# Side-chain changes in a minibinder for an XRE family regulator

The target is an XRE family transcriptional regulator from Streptomyces, possibly a single domain of it.

Target sequence: MTNHTEFAAWVEKTAVKAGFDVDIPRSGAIGVLGAEIGTTYSTVVRVLAGERVPAYRFWPAWSEALKVPMESFRLEARKALLGEGRS

Starting minibinder sequence: MSREERMNAALDAMEAEYERLLAEAKNSPDPRAEFKRLGKENTAIQAAIVKKYGGDPVDEDKGSGVDFIYRRYQ

A model of the two together, with the target as the first chain:
């Protein structure tokens, strides 16, 4: 199903904590989050589904929208890029 | 070096070079065009590093990230 289930879960939880109700179907929060970051709706969907890690050029915008330090976002994204079967 | 260490070293170098190039580009004749070009190049380099070391996919993202980058260097 997904390559980054831990990263996706962290992003979802952190987005909800930051005020983006992305866990509520049809709330519009995915679109609002995408607009806040400056990325596409489709990208946010893929990230939340655990299918992709955001491109590095967007990491500062993700960290700002999620209200976490850049270093926290970078740590989580780096773990996801390494993949589950890679140490 | 382990594969993880090599992959992280490559990503560290990519990040450092990208930030250096952005800092130069903000003073170029057309910073928005340079930010767009550098952003696309950076994403391609990141994807190549991840693929080389067997990591998981990076989103190619067709978003308008140029505006965010441009504002960082205003």
């Amino acid at each position: 199903m997904t390559n980054h289930t831990e990263f996706a879960a962290w992003v979802e939880k952190t987005a909800v904590k930051a005020g983006f109700d992305v866990d509520i179907p049809r709330s519009g929060a995915i679109g609002v989050l995408g607009a806040e970051i400056g990325t596409t709706y489709s990208t946010v969907v893929r990230v939340l589904a655990g299918e992709r890690v955001p491109a590095y050029r967007f990491w500062p915008a993700w960290s700002e929208a999620l209200k976490v330090p850049m270093e926290s976002f970078r740590l989580e994204a780096r773990k996801a890029l390494l993949g589950e079967g890679r140490s | 070096m382990s594969r993880e260490e090599r992959m992280n070293a490559a990503l560290d170098a990519m990040e450092a070079e990208y930030e250096r190039l952005l800092a130069e580009a903000k003073n170029s004749p057309d910073p928005r065009a340079e930010f767009k070009r550098l952003g696309k190049e950076n994403t391609a380099i990141q994807a190549a590093i991840v693929k080389k070391y067997g990591g998981d996919p990076v989103d190619e993202d067709k978003g308008s990230g140029v505006d965010f980058i441009y504002r960082r260097y205003q």

All structures and binding effects described here are predicted by computation, not measured.

## Step 1: E15K and S64Q

Glu15, in the binder's first helix, lies against target Tyr56 and forms salt bridges with target Arg74 and Arg78. Binder Ser64, in a loop, only grazes target Gly38. With E15K and S64Q, predicted affinity decreases sharply. No reliable complex emerges, probably because lysine brings positive charge to the arginines, though S64Q may contribute.

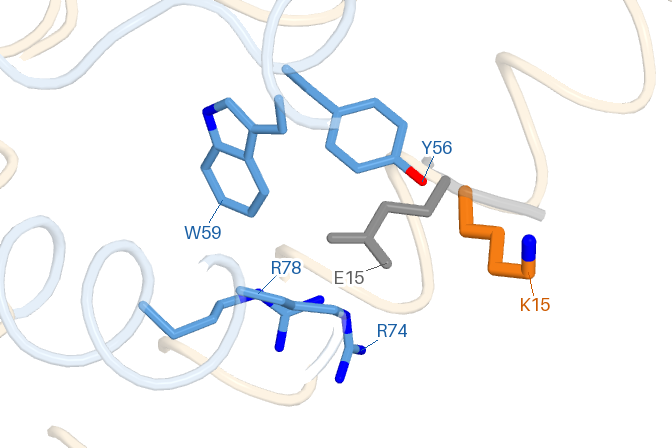
E15K, overlaid on the parent's pose near target Tyr56, Arg74 and Arg78, with the old side chain gray, the new one orange and target residues blue. Only one of the repeated predictions is pictured each time, with dashes for its possible hydrogen bonds; a bond that most other predictions lack is treated as absent in the text.

## Step 2: R3I and D59S

Binder Arg3 has no lasting target contact. Loop residue Asp59 pairs with target Arg46, hydrogen-bonds to Thr43 and the Val53 backbone, and touches Arg52. R3I with D59S leaves predicted affinity essentially unchanged, and the parent sequence stays. Ile3 makes no steady contact either, and Ser59 keeps only target Arg52, suggesting that the aspartate's polar bonds add little net benefit.

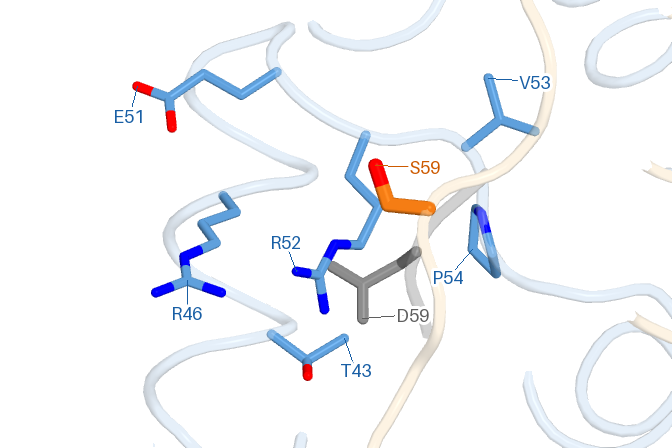
D59S with target Thr43, Arg46, Arg52 and Val53.

## Step 3: E4V and E15V

Binder Glu4 rests against target Leu82, while Glu15 bridges target Arg74 and Arg78. The E4V, E15V variant is expected to be a weaker binder. The valines keep target Leu82 and Tyr56, respectively, but position 15 loses its salt bridges, the likely cost. Elsewhere, binder Asp56 gains a bridge to target Arg86, and binder Asp59 loses its bridge to Arg46.

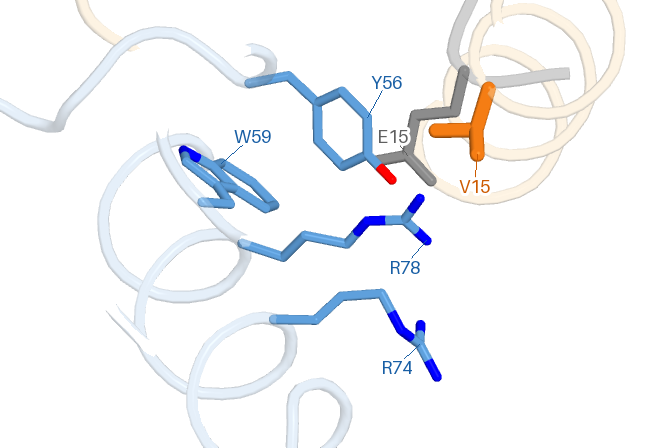
E15V with target Tyr56, Trp59, Arg74 and Arg78.

## Step 4: V66D and I69E

Val66 and Ile69 sit in the binder's third helix, neither in steady contact with the target. Together, V66D and I69E are predicted to improve binding, and this variant becomes the parent sequence. Glu69 forms a salt bridge with target Arg57, while Asp66 has no steady partner in this model. Acidic groups near the arginine plausibly outweigh the packing lost between binder Asp61 and target Thr43.

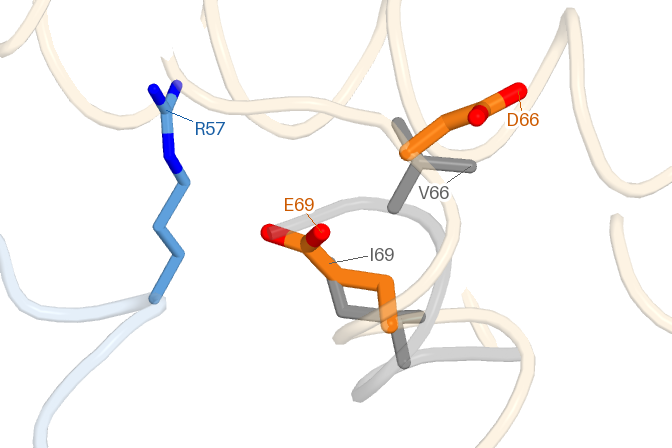
I69E and V66D with target Arg57.

## Step 5: D56K and F68Y

In the parent, binder loop residue Asp56 shares a backbone hydrogen bond with target Leu81, and third-helix Phe68 touches target Ala61. Predicted affinity holds about level with D56K and F68Y, so neither is kept. Lys56 adds target Gly50, Val53 and Ala80, and Tyr68 adds target Pro60 and a hydrogen bond to Glu64. These extra contacts do not explain the flat result.

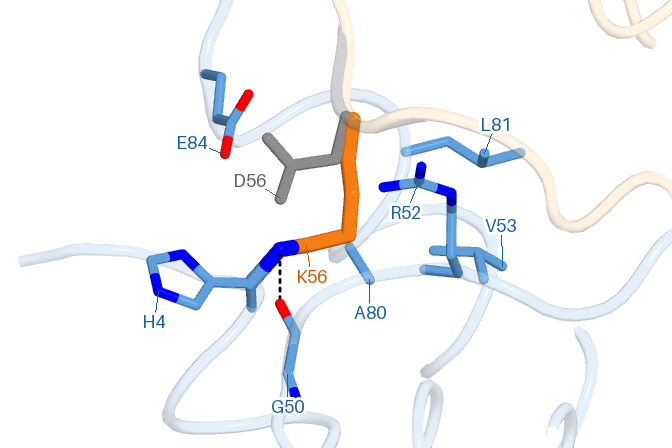
D56K with target Gly50, Val53, Ala80 and Leu81.

## Step 6: N8D and P57A

Binder Asn8, in the first helix, hydrogen-bonds to target Arg78. Loop residue Pro57 lies against target Arg52 and makes a backbone bond to Val53. N8D with P57A is predicted to impair binding severely, leaving the binder's placement uncertain. An aspartate might be expected to suit Arg78, so losing the proline's hold on loop shape is a plausible cause, but the changes cannot be separated.

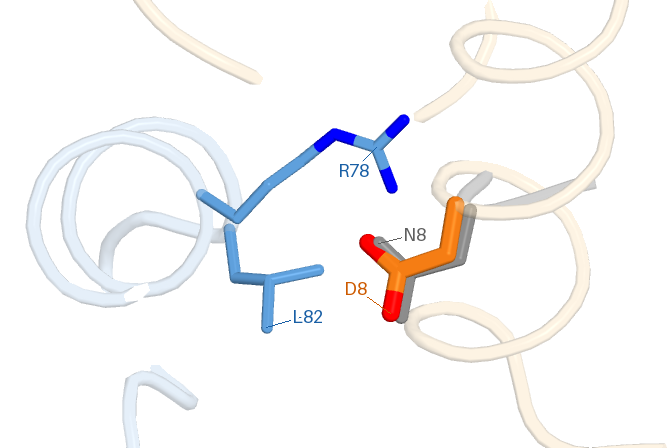
N8D, overlaid on the parent's pose, with target Arg78 and Leu82.

## Step 7: Y18H and D56F

Binder Tyr18, in the first helix, touches target Tyr56 and Arg57, while Asp56 offers only its backbone bond to target Leu81. With Y18H and D56F, predicted affinity increases, and both are carried forward.

His18 retains only target Tyr56. Phe56 nestles among target His4, Gly50 to Val53, and Leu81, keeping the backbone bond and adding one to Gly83. Surface buried by this broad ring is the likeliest source of the gain, although it is not tested alone.

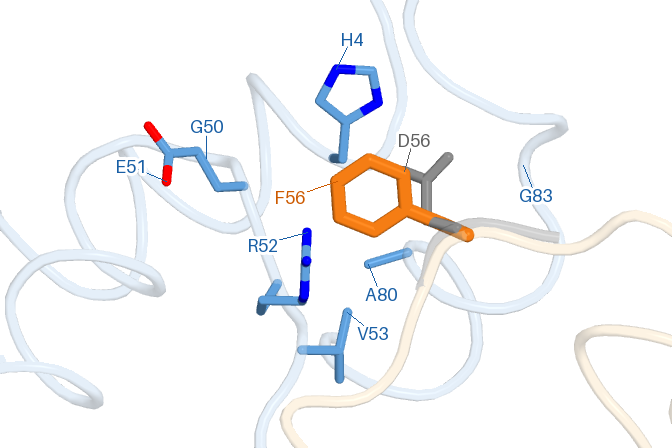
D56F with target His4, Gly50, Glu51, Arg52, Val53 and Gly83.

## Step 8: E15H and D66G

Binder Glu15 still bridges target Arg74 and Arg78, and in the current parent Asp66 pairs with target Arg57. The E15H, D66G variant is expected to be a much weaker binder. It cannot be positioned with confidence. Both changes remove an arginine's acidic partner, and glycine may also loosen the third helix.

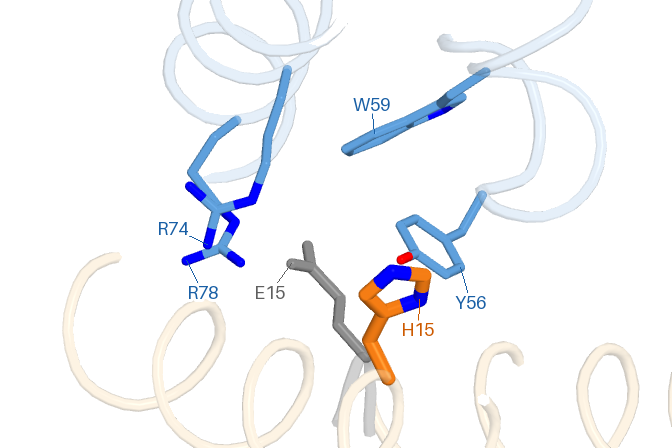
E15H, overlaid on the parent's pose, with target Tyr56, Arg74 and Arg78.

## Step 9: E15L and V50F

Besides its salt bridges, binder Glu15 lies against target Tyr56. Val50, in the second helix, just brushes target Leu81. Predicted affinity falls steeply with E15L and V50F, and no dependable binding geometry is found. Leucine cannot balance the arginines' charge, and phenylalanine may crowd its surroundings. Glu15 replacements consistently accompany predicted losses, though always alongside a second change.

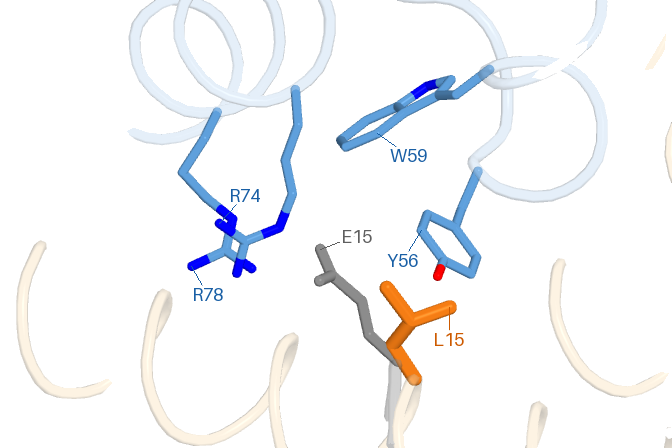
E15L, overlaid on the parent's pose, with target Tyr56, Arg74 and Arg78.

## Step 10: L11M and H18L

In the binder's first helix, Leu11 leans on target Arg78 and His18 on target Tyr56. L11M with H18L is predicted to impair binding. Met11 contacts target Trp59 instead of Arg78, while Leu18 stays on Tyr56. Binder Asn8 also loses its hydrogen bond to Arg78, and Phe56 loses target His4. A looser grip on Arg78 may be responsible, as may the missing ring at position 18.

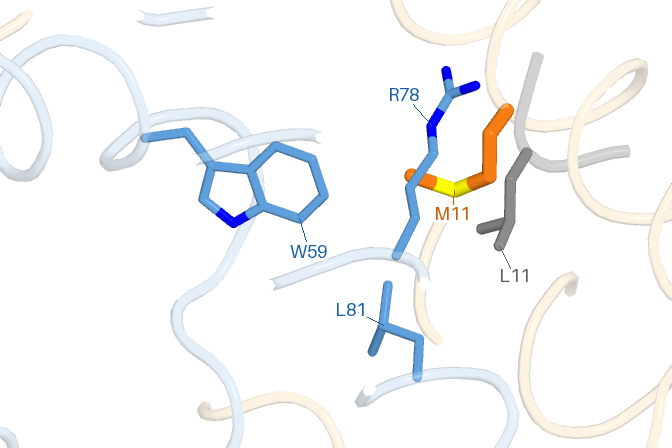
L11M with target Trp59, Arg78 and Leu81.

## Step 11: D12Q and M14Y

Binder Asp12 forms salt bridges with target Arg74 and Arg78, and nearby Met14 sits against target Tyr56. D12Q and M14Y bring a large decrease in predicted affinity. The complex is too uncertain for contacts to be read. Glutamine gives up the charge that suits the arginines, and a rigid tyrosine may not fit where flexible methionine does.

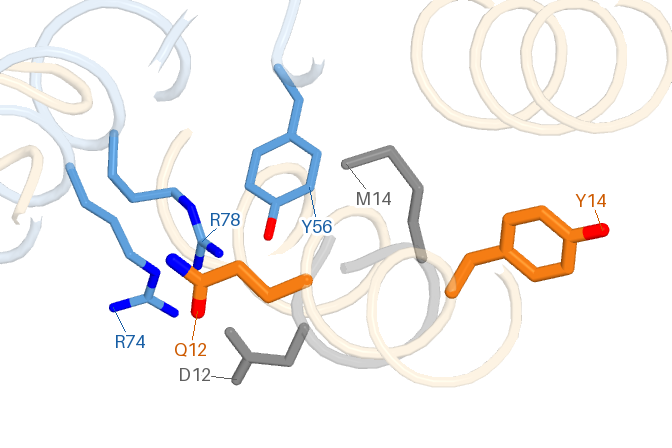
D12Q and M14Y, overlaid on the parent's pose, with target Tyr56, Arg74 and Arg78.

## Step 12: M7Q and D66S

Met7, in the binder's first helix, covers target Leu81 and Leu82, while Asp66 pairs with target Arg57. Combining M7Q and D66S is expected to give a far weaker binder, with no trustworthy placement on the target. A polar amide is a poor match for leucines, and serine cannot form a salt bridge, so either could be the cause.

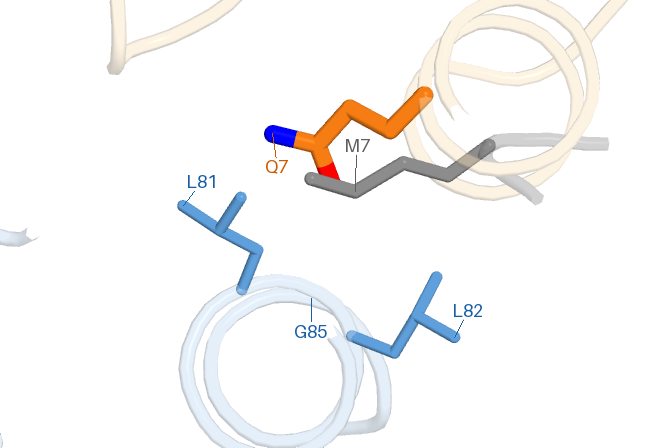
M7Q with target Leu81, Leu82 and Gly85.

## Step 13: G39E and F56I

Gly39, in the binder's second helix, scarcely reaches target Arg57. Binder Phe56 fills the site lined by target His4, Gly50 to Val53, and Leu81. With G39E and F56I, predicted affinity decreases greatly.

Glu39 touches target Arg57 without forming a salt bridge. Ile56 keeps target Arg52 and Val53 and picks up Thr5 and Ala80, but loses His4, Gly50, Glu51, Leu81 and Gly83. The branched side chain probably fills this site less well than a ring, and added packing by binder Leu11, Gln46 and Val50 does not compensate.

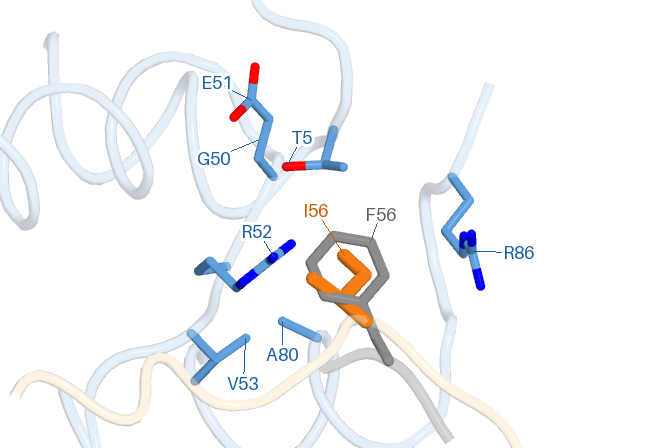
F56I with target Thr5, Gly50, Glu51, Arg52, Val53 and Ala80.

## Step 14: V58Y and D66V

Binder loop residue Val58 touches target Ala55, and Asp66 bridges to target Arg57. V58Y with D66V is predicted to impair binding heavily, and no convincing complex forms in the model. Valine at position 66 was compatible with a defined complex in the starting design, which casts suspicion on tyrosine's bulk, though the lost charge may matter too.

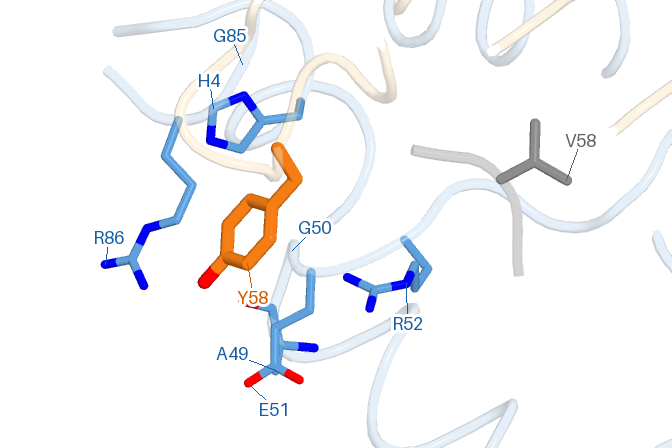
V58Y, overlaid on the parent's pose, with target Gly50, Glu51, Arg52 and Arg86.

## Step 15: F68M and E69H

In the third helix, binder Phe68 contacts target Ala61, and Glu69 now only skims target Arg57. A much weaker binder is expected from F68M and E69H. Its position is unresolved, and the parent's modest contacts here hardly explain so large an effect. The ring may support the helix, or the acid may attract Arg57 from a distance.

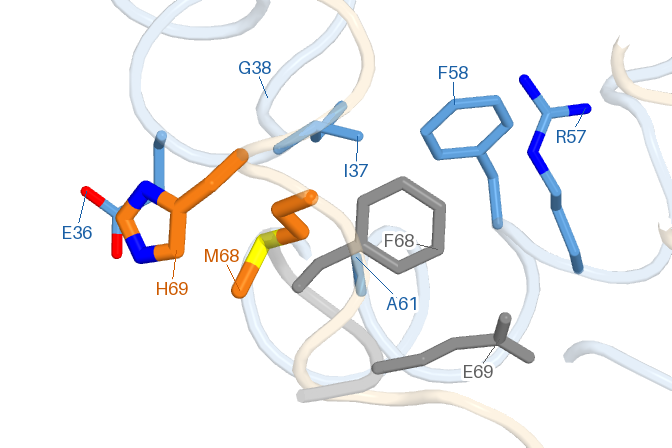
F68M and E69H with target Gly38, Arg57, Phe58 and Ala61.

## Step 16: N8S and H18F

Binder Asn8 hydrogen-bonds to target Arg78 and touches Leu82, while His18 contacts target Tyr56. N8S with H18F is predicted to improve binding, and both are kept.

Ser8 gives up Leu82 but bonds to Arg78 through both backbone and side chain. Phe18 lies against target Tyr56 and Arg57, as the original tyrosine did, and binder Phe56 trades target His4 for Thr5. The added hydrogen bond and the larger, less polar ring could each contribute.

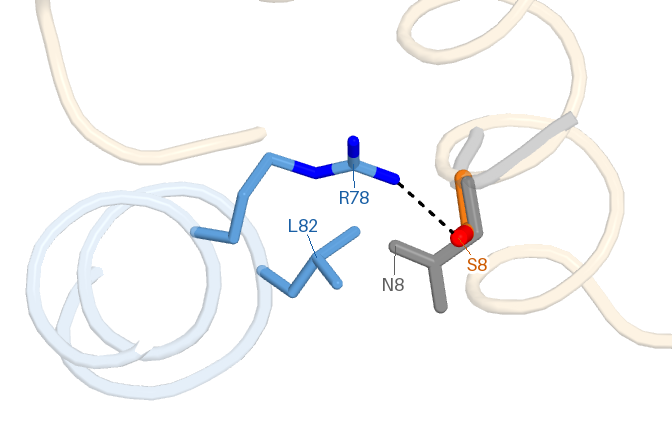
N8S with target Arg78 and Leu82.

## The resulting design

The best design carries N8S, Y18F, D56F, V66D and I69E relative to the start. It is expected to be a much stronger binder than the starting design, and its interface is modelled with confidence.

Final sequence: MSREERMSAALDAMEAEFERLLAEAKNSPDPRAEFKRLGKENTAIQAAIVKKYGGFPVDEDKGSGDDFEYRRYQ

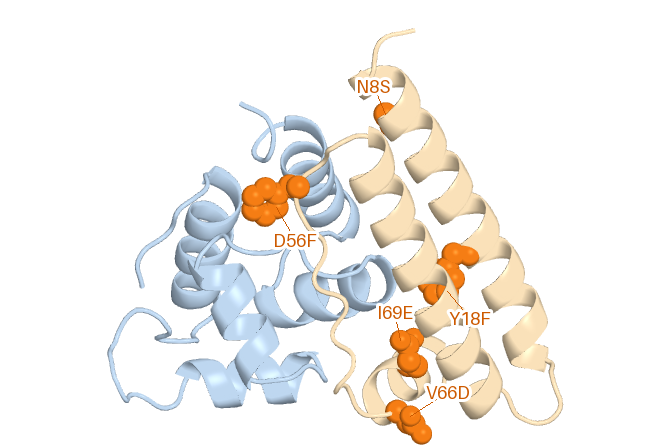
The final complex, with the target pale blue, the binder pale orange and side chains that differ from the start as orange spheres.

## What this target wants from a binder

Because the changes come in pairs, preferences at single positions are inferences. The predictions most consistently favor acidic side chains facing target Arg74 and Arg78, supplied by binder Glu15 and Asp12, with Ser8 adding hydrogen bonds and Leu11 packing against Arg78. They also favor nonpolar cover from binder Met7 over target Leu81 and Leu82, and from Met14 and Phe18 over target Tyr56. Binder Glu19 and Gln46 hydrogen-bond to that tyrosine.

In the binder's loop, the predictions favor phenylalanine at position 56, beside target Gly50 to Val53 and Leu81, followed by Pro57 and a compact Val58. Asp59 appears replaceable by serine despite its contacts. In the third helix, they favor a ring at position 68 and acids at 66 and 69 near target Arg57, although those salt bridges vary between models.

The predictions disfavor neutral or positive residues at binder positions 12 and 15, a polar residue at 7, isoleucine at 56, and bulky rings at 14, 50 or 58.